Fitting a minibinder to a glutathione S-transferase-like protein

How does a binder grip a surface where small alanines and valines sit among aromatic rings, charged side chains and exposed backbone? Burying the nonpolar parts can pay, but each polar group that loses its water needs a new partner. That is the problem at this site on a glutathione S-transferase-like protein from Sphingomonadaceae.

The target: MIEAFRPVLYLKSTCPHCLKLRIFLLEAGLLERFDQRIFTQGDDAEAAIRADLAAHFDKVTFPAVQYEPGRFMKDSDAIIAHYAAVAGVDVEGLPIFAAYAQGVLPKYMETRRELTALKQDA

The starting binder, a helical protein of 88 residues: NDSDIPQELLRRLGRRRYARIAKRIRRIFREMYREHGEAAAIDPALRAEFRRRVRRVFREFGFEPTDEMVDFVARSVIAAFDIFHPDQ

Modelled complex:
Amino acid sequence: MIEAFRPVLYLKSTCPHCLKLRIFLLEAGLLERFDQRIFTQGDDAEAAIRADLAAHFDKVTFPAVQYEPGRFMKDSDAIIAHYAAVAGVDVEGLPIFAAYAQGVLPKYMETRRELTALKQDA
Amino acid sequence: NDSDIPQELLRRLGRRRYARIAKRIRRIFREMYREHGEAAAIDPALRAEFRRRVRRVFREFGFEPTDEMVDFVARSVIAAFDIFHPDQ
Repeated sequence: MIEAFRPVLYLKSTCPHCLKLRIFLLEAGLLERFDQRIFTQGDDAEAAIRADLAAHFDKVTFPAVQYEPGRFMKDSDAIIAHYAAVAGVDVEGLPIFAAYAQGVLPKYMETRRELTALKQDA
Repeated sequence: NDSDIPQELLRRLGRRRYARIAKRIRRIFREMYREHGEAAAIDPALRAEFRRRVRRVFREFGFEPTDEMVDFVARSVIAAFDIFHPDQ
């Protein structure tokens, strides 16, 4: 082991962008190198997880990663691009990730927008 | 101004150029590791040399990095090295 610190993922269980990151890391073979802090809205872990991120960000969003002690980054696409680059992962060679990120997720987001629009028209 | 290093690098370079820079840097570290073993990752003089080479790669792609950007990318490449070894 060259580095002692294990990066920490901060995840919300129902967040579609958190799932995007988890699928990428799993299929790329990187996920086991991360510690994970995951919560479901309203569970006992939520407050501590949000407090840790609030110390480092004006706005708390998920996913986030503590990549070094006290150093955080967020935005699922930025995290994916970074780790793909430094670990040498060909993202286009990840079919399960592509199916989710380019298929399922965009359709989910489209459906959410349509639902929001229908509720406003009610 | 937002100076989150990985987001700033990706915003200014784009994903393709960042990946190409990282590929060159991974090759450099792999060569240093082959020559020096674990000392490439922990010896202060070798780490300083690696950072100099990282800065040079950024400059070859037309990008002037800050010291903090060089440190971040260098440390990130070393950390990721444990996951994949080039002679698999």

All structures and binding outcomes here come from computer models, and none is measured. Each variant makes one change to the working design, meaning the best design so far, and is compared with it.

1. Q: I42K changes a residue in binder helix 3 that has no steady contact with the target. Does the variant gain or lose affinity? A: It gains predicted affinity, and K42 enters the working design. The lysine only grazes the target's I2, so contacts explain little. One possibility is that this position prefers a polar side chain to a greasy one.

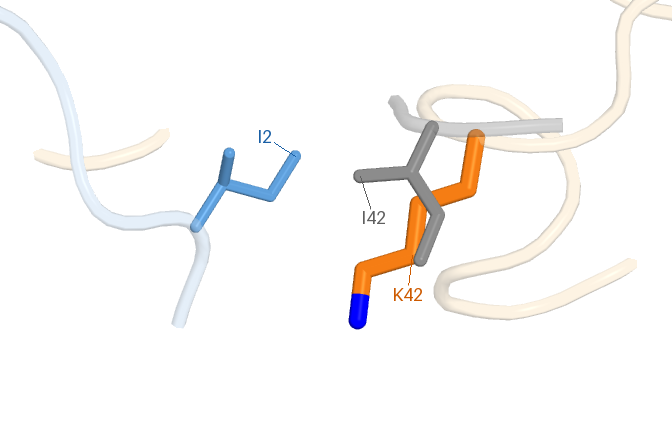
I42K beside the target's I2, with the old side chain in gray, the new one in orange and the target in blue. Only one of the repeated predictions is pictured each time, with dashes for its possible hydrogen bonds; only those that persist from model to model count as bonds in the text.

2. Q: In binder helix 1, P6 rests against the target's Y67 and M73. What's the verdict on P6L? A: Very favourable: predicted binding improves greatly, and L6 is kept. The leucine settles against the target's A78 and H82, and the binder shifts. Its D2 now hydrogen-bonds to target Y67 and its S3 meets target M73, while some contacts from helices 2 and 5 fall away. Leucine probably fits this patch better, though removing proline may also help the helix.

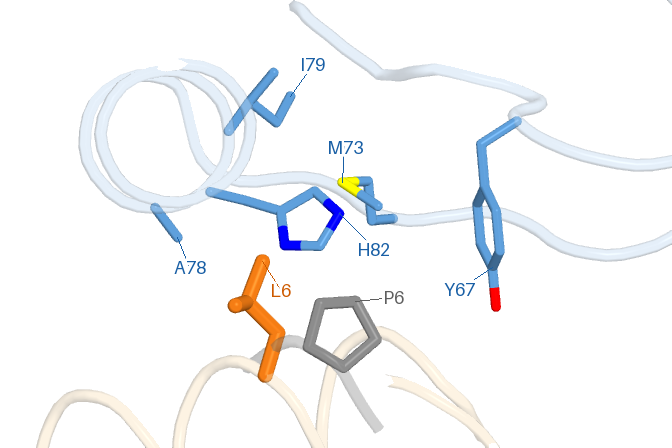
P6L among the target's Y67, M73, A78, I79 and H82.

3. Q: A79, in binder helix 5, makes no lasting contact with the target. Could A79N give a tighter hold? A: No, the modelled hold stays similar, and A79 remains. The asparagine forms a hydrogen bond to the target's E68, which may only repay the cost of taking both groups away from water.

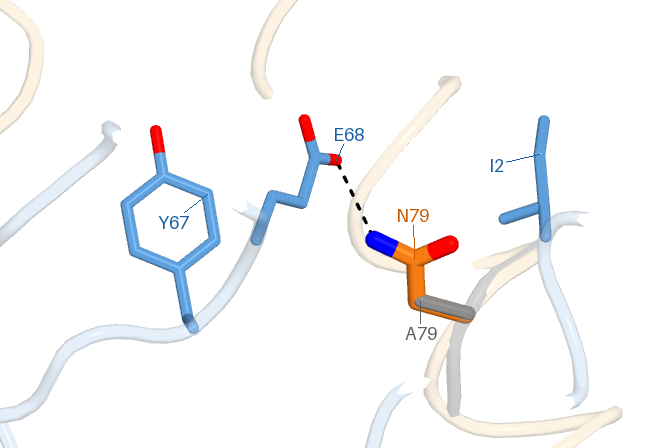
A79N with the target's I2, Y67 and E68.

4. Q: I83K replaces a helix 5 isoleucine that lies against the target's P7 and R33. Does affinity rise or fall? A: Predicted affinity falls, so I83 stays. The lysine touches the target's A4 and P7, hydrogen-bonds to the backbone of target F5, and bonds through its own backbone to target R33. These gains may not cover the cost of placing a positive charge in a partly nonpolar spot beside an arginine.

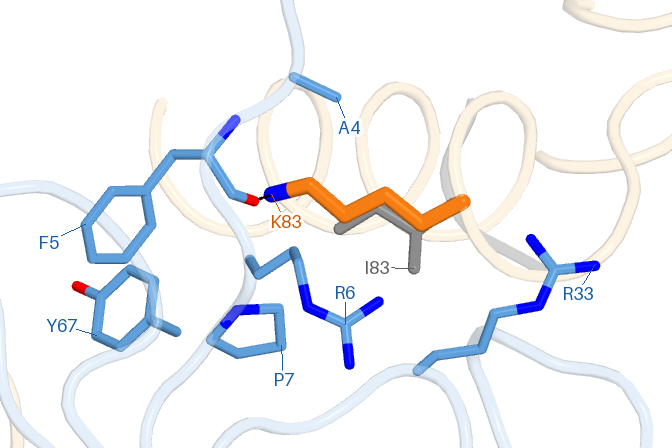
I83K near the target's A4, F5, P7 and R33.

5. Q: In binder helix 2, A22 sits on the target's A85. How does A22V fare? A: Neutrally: predicted binding is essentially unchanged, and the change is set aside. Valine reaches the target's V86 as well as A85, and binder F84 picks up target A87. There seems to be room for more bulk here, but little reward for it.

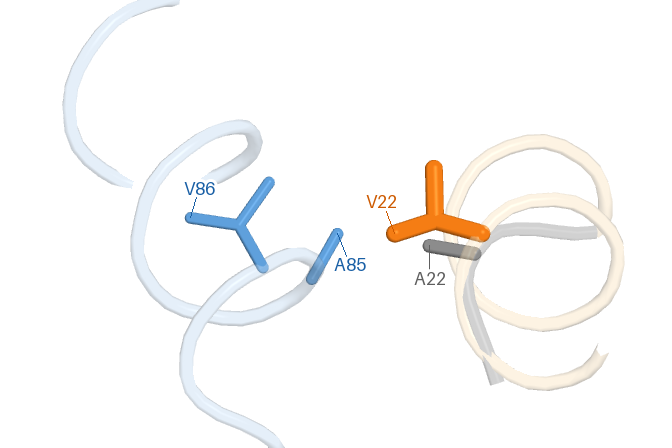
A22V beside the target's A85 and V86.

6. Q: D82, in binder helix 5, only brushes the target's A4. Could D82N tighten the grip? A: No, the computed grip is about the same, and the working design keeps D82. The asparagine finds no steady partner, although binder D71 gains a salt bridge to target R71. Simply removing the negative charge appears to matter little.

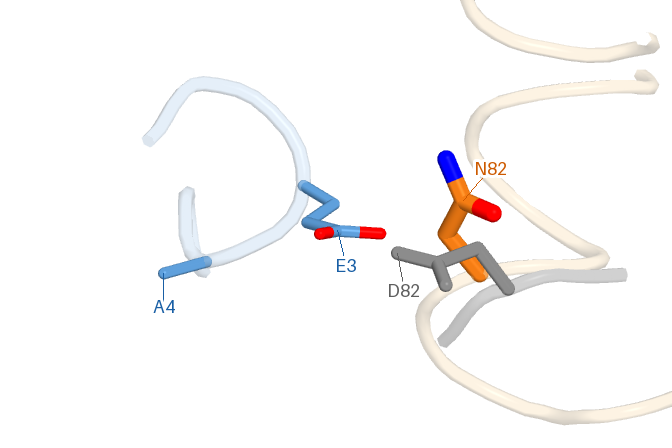
D82N with the target's E3 and A4.

7. Q: L6Q puts an amide where the helix 1 leucine meets the target's A78 and H82. Is affinity gained or lost? A: A great deal is lost in the prediction, and L6 stays. Glutamine touches the target's M73, A78 and H82 and even hydrogen-bonds to the A78 backbone. However, binder L10 and R15 lose packing contacts, and binder Y18 loses its hydrogen bond to target H82. A polar group here probably is costly to bury and unsettles its neighbours.

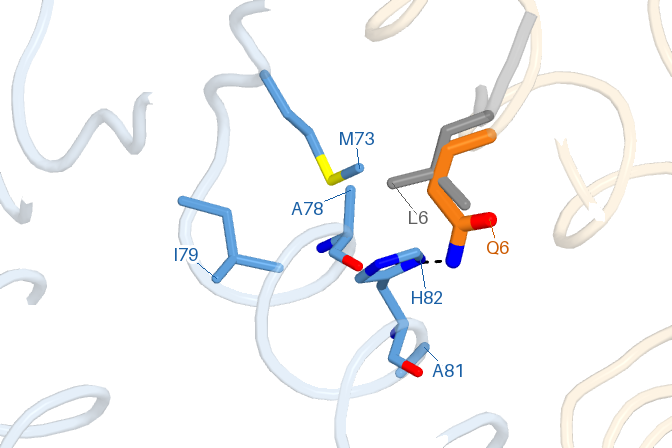
L6Q among the target's M73, A78, I79, A81 and H82.

8. Q: R75, in binder helix 5, forms a salt bridge with the target's E68 while lying against the like-charged target R71. What's the verdict on R75Q? A: Unfavourable, with weaker predicted binding, so the change is dropped. Glutamine only skims those two residues. Losing the salt bridge likely outweighs any relief from charge repulsion.

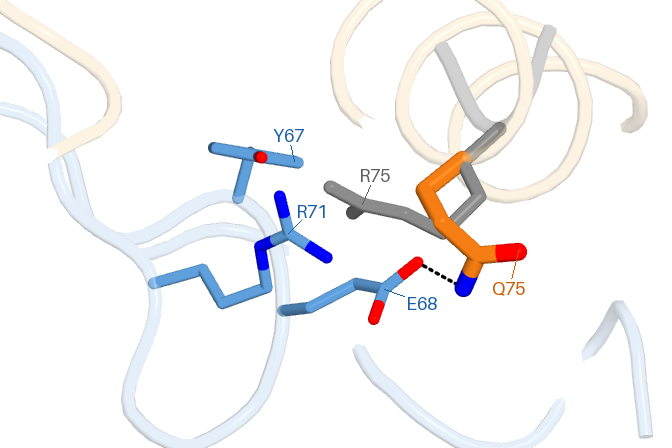
R75Q with the target's Y67, E68 and R71.

9. Q: R75K keeps the positive charge where arginine pairs with the target's E68. Could it hold more tightly? A: No, the predicted hold is looser, and R75 remains. Lysine stays close to the target's R71 but makes no bridge to E68, and binder S3 and F72 lose contact with target M73. Charge alone seems insufficient without arginine's reach and broad, flat tip.

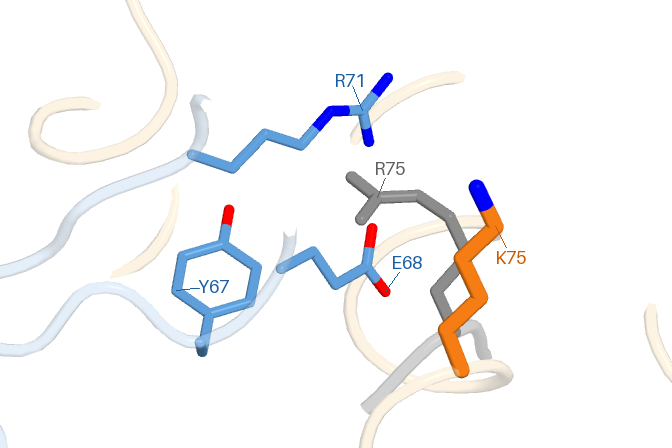
R75K with the target's Y67, E68 and R71.

10. Q: F72L removes a helix 5 ring that touches the target's Y67, M73 and H82. Does the variant gain or lose affinity? A: It loses predicted affinity, and F72 is retained. Of those partners, leucine keeps only Y67, and new contacts elsewhere do not compensate. The ring's breadth is probably what lets one residue span the target's strands and helix.

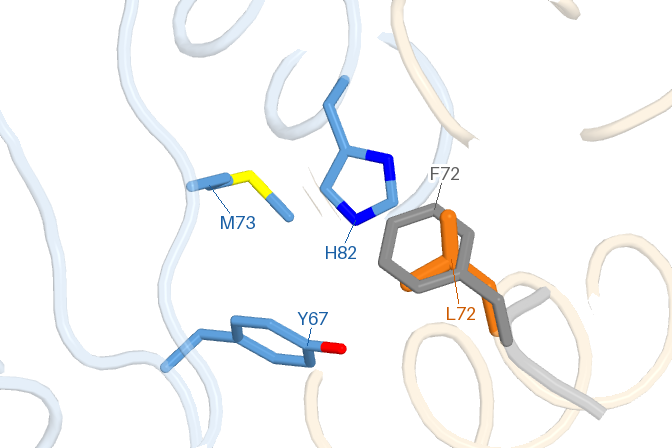
F72L beside the target's Y67, M73 and H82.

11. Q: A19, in binder helix 2, makes glancing contact with the target's A85. How does A19K turn out? A: Unfavourably: modelled binding weakens, and A19 stays. Lysine lies along target A85 and hydrogen-bonds to the backbone of target V89, while binder F72 loses target M73. That loss, or the cost of pinning down a flexible chain, may be responsible, but the contacts do not settle it.

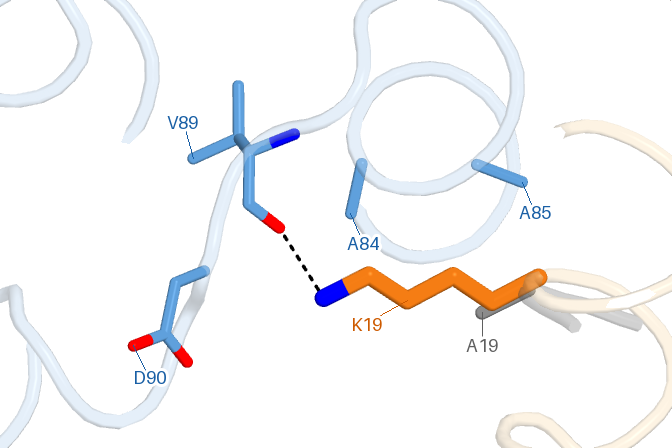
A19K near the target's A84, A85, V89 and D90.

12. Q: A80, in binder helix 5, rests on the target's V86. Could A80S strengthen the hold? A: No, the hold is predicted to loosen, and the change is discarded. Serine still touches V86, but binder S76 loses its hydrogen bond to target H82 and binder F72 loses target M73. Binder A19 and E38 gain contacts without making up the difference. The added hydroxyl plausibly sits poorly against a nonpolar valine.

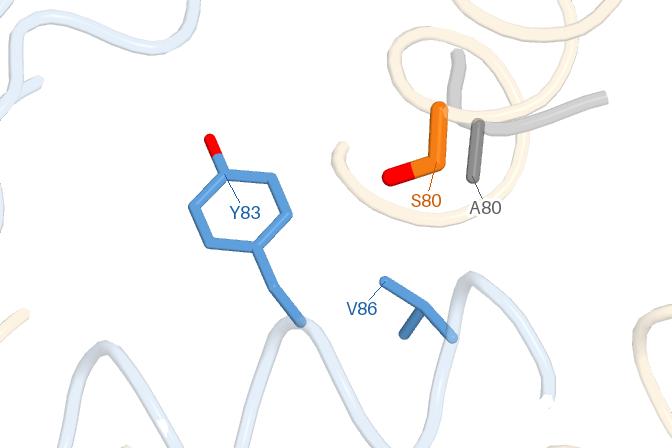
A80S beside the target's Y83 and V86.

13. Q: S3Q lengthens a helix 1 residue that touches the target's F57 and M73 and hydrogen-bonds to the backbone of target K74. Does affinity go up or down? A: Neither, in the prediction, so S3 remains. Glutamine preserves these interactions and adds packing against K74. Either polar side chain apparently can do the job.

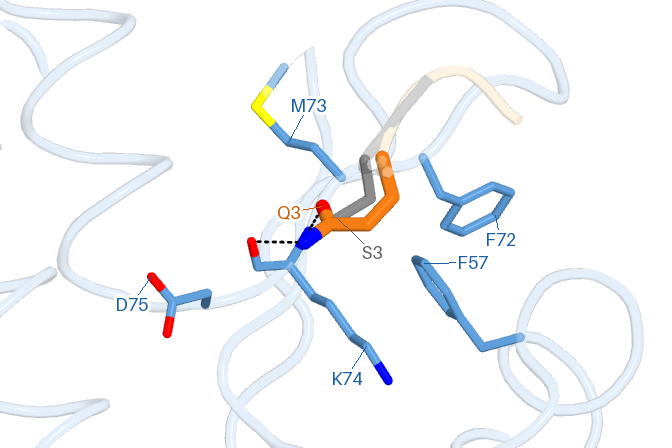
S3Q among the target's F57, M73 and K74.

14. Q: S3V puts a branched, nonpolar residue in place of the serine that meets the target's F57, M73 and K74. What's the verdict? A: Unfavourable, with weaker computed binding, and serine is kept. Valine has no stable target contact, and binder D2 loses its hold on target Y67, although binder Q7 takes up a bond to the K74 backbone. A side chain able to hydrogen-bond likely helps seat this end of the helix.

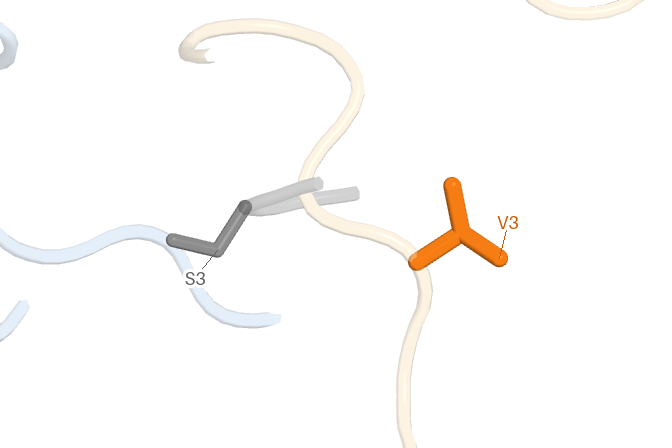
S3V, with the old binder laid onto the new pose and no target residue close enough to be drawn.

15. Q: L6K brings a charge to the helix 1 position that sits against the target's A78 and H82. Could it give a tighter hold? A: No, the predicted hold is far looser, and L6 stays. The model cannot place this variant reliably on the target, so there are no new contacts to interpret. The penalty for burying a charge is a reasonable guess at the cause.

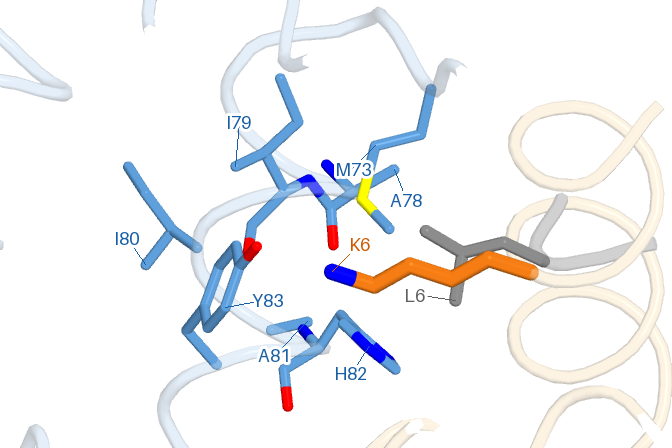
L6K laid onto the earlier design's pose, with target residues including M73, A78 and H82.

16. Q: A80G removes the helix 5 methyl group that touches the target's V86. Is affinity gained or lost? A: Neither: predicted affinity is similar, and A80 remains. Glycine makes no steady contact, while binder F29 and Y33 reach target I2 and binder E38 bonds to the backbone of target M1. Either these compensate or the methyl contributes little. Going smaller here seems easier than adding a hydroxyl.

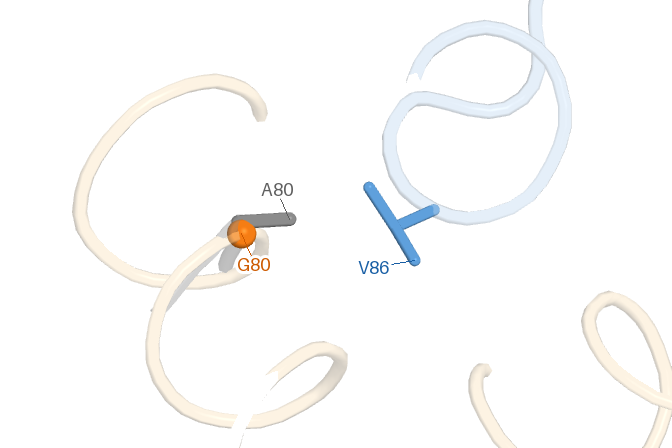
A80G beside the target's V86.

17. Q: L6H offers a polar ring in place of the leucine lying on the target's A78 and H82. How does it fare? A: Very unfavourably, with much weaker predicted binding, so leucine is retained. Histidine touches both residues and hydrogen-bonds to the A78 backbone, but binder Y18 and S76 lose their hydrogen bonds to target H82. As with glutamine, a polar occupant appears to disturb the surrounding interface.

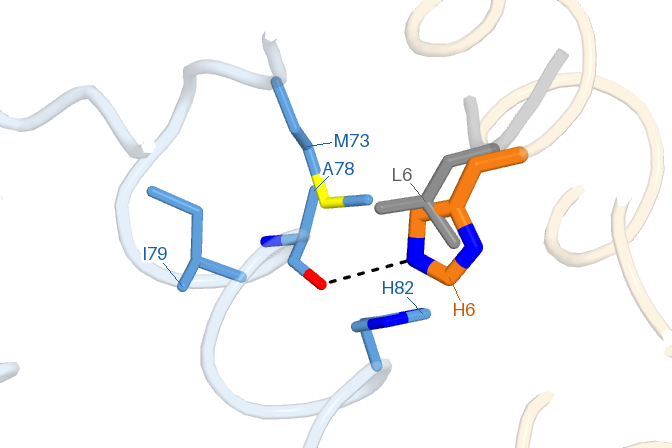
L6H among the target's M73, A78, I79 and H82.

18. Q: K42, in binder helix 3, just grazes the target's I2. Could K42T improve the grip? A: No, the modelled grip stays similar, and K42 is kept. Threonine has no lasting target contact yet does about as well. This suggests that the earlier gain owes more to removing isoleucine than to anything special about lysine.

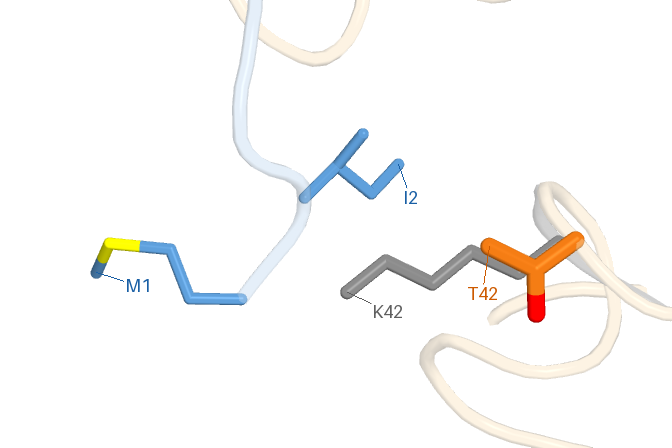
K42T near the target's M1 and I2.

19. Q: D82F puts an aromatic ring in helix 5, where aspartate lightly touches the target's A4. Does the variant gain or lose affinity? A: It gains predicted affinity, and F82 joins the working design. The ring lies against the target's I2, while binder E38 touches target M1 and hydrogen-bonds to the backbone of both residues. Since asparagine makes no clear difference here, the benefit probably comes from nonpolar packing more than from losing the charge.

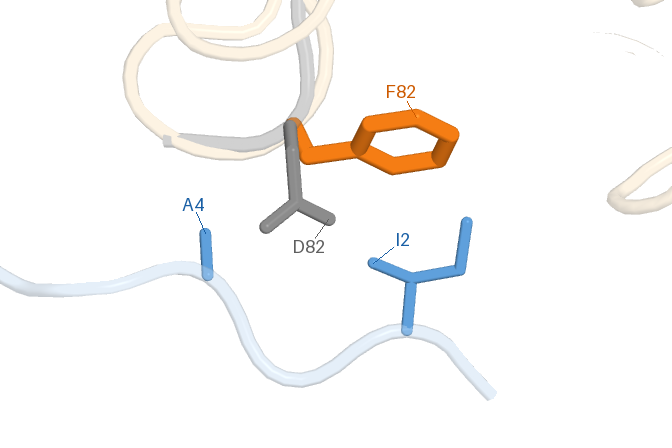
D82F beside the target's I2 and A4.

The best design overall carries P6L, I42K and D82F. It is predicted to bind far better than the starting design, and its interface is modelled with confidence.

Its sequence: NDSDILQELLRRLGRRRYARIAKRIRRIFREMYREHGEAAAKDPALRAEFRRRVRRVFREFGFEPTDEMVDFVARSVIAAFFIFHPDQ

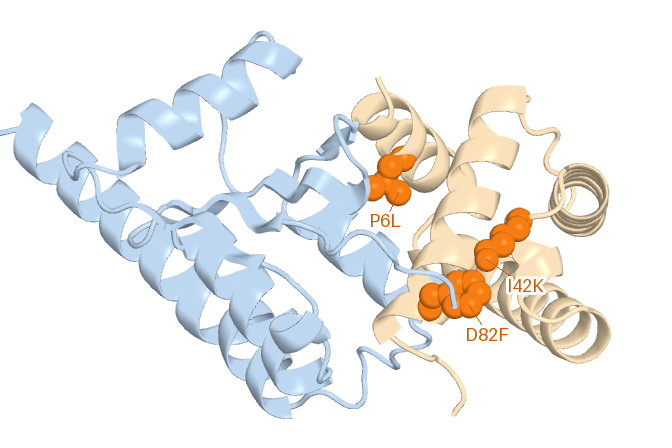
The whole final complex, with the target in pale blue, the binder in pale orange and the side chains that differ from the start as orange spheres.

So what does this target want? Above all, the predictions favor leucine at binder position 6, against the target's M73, A78 and H82. Around it, they favor a broad aromatic ring at binder position 72, spanning target Y67, M73 and H82, and arginine at 75 to reach target E68. Binder position 3 is best served by a polar side chain that can bond to the target's K74 backbone.

Near the target's N-terminus, the predictions favor phenylalanine at binder position 82 against target I2, isoleucine over lysine at 83, and a polar residue such as lysine or threonine at 42. Binder position 80, facing target V86, does best with alanine or glycine among the residues tried.

The changes to avoid in the binder, by these predictions, are polar or charged residues at position 6, valine at 3, lysine at 19 or 83, serine at 80, and shorter substitutes at 72 or 75. A new hydrogen bond is not enough to recommend a change: several variants gain one and are still predicted to bind no better, or much more weakly.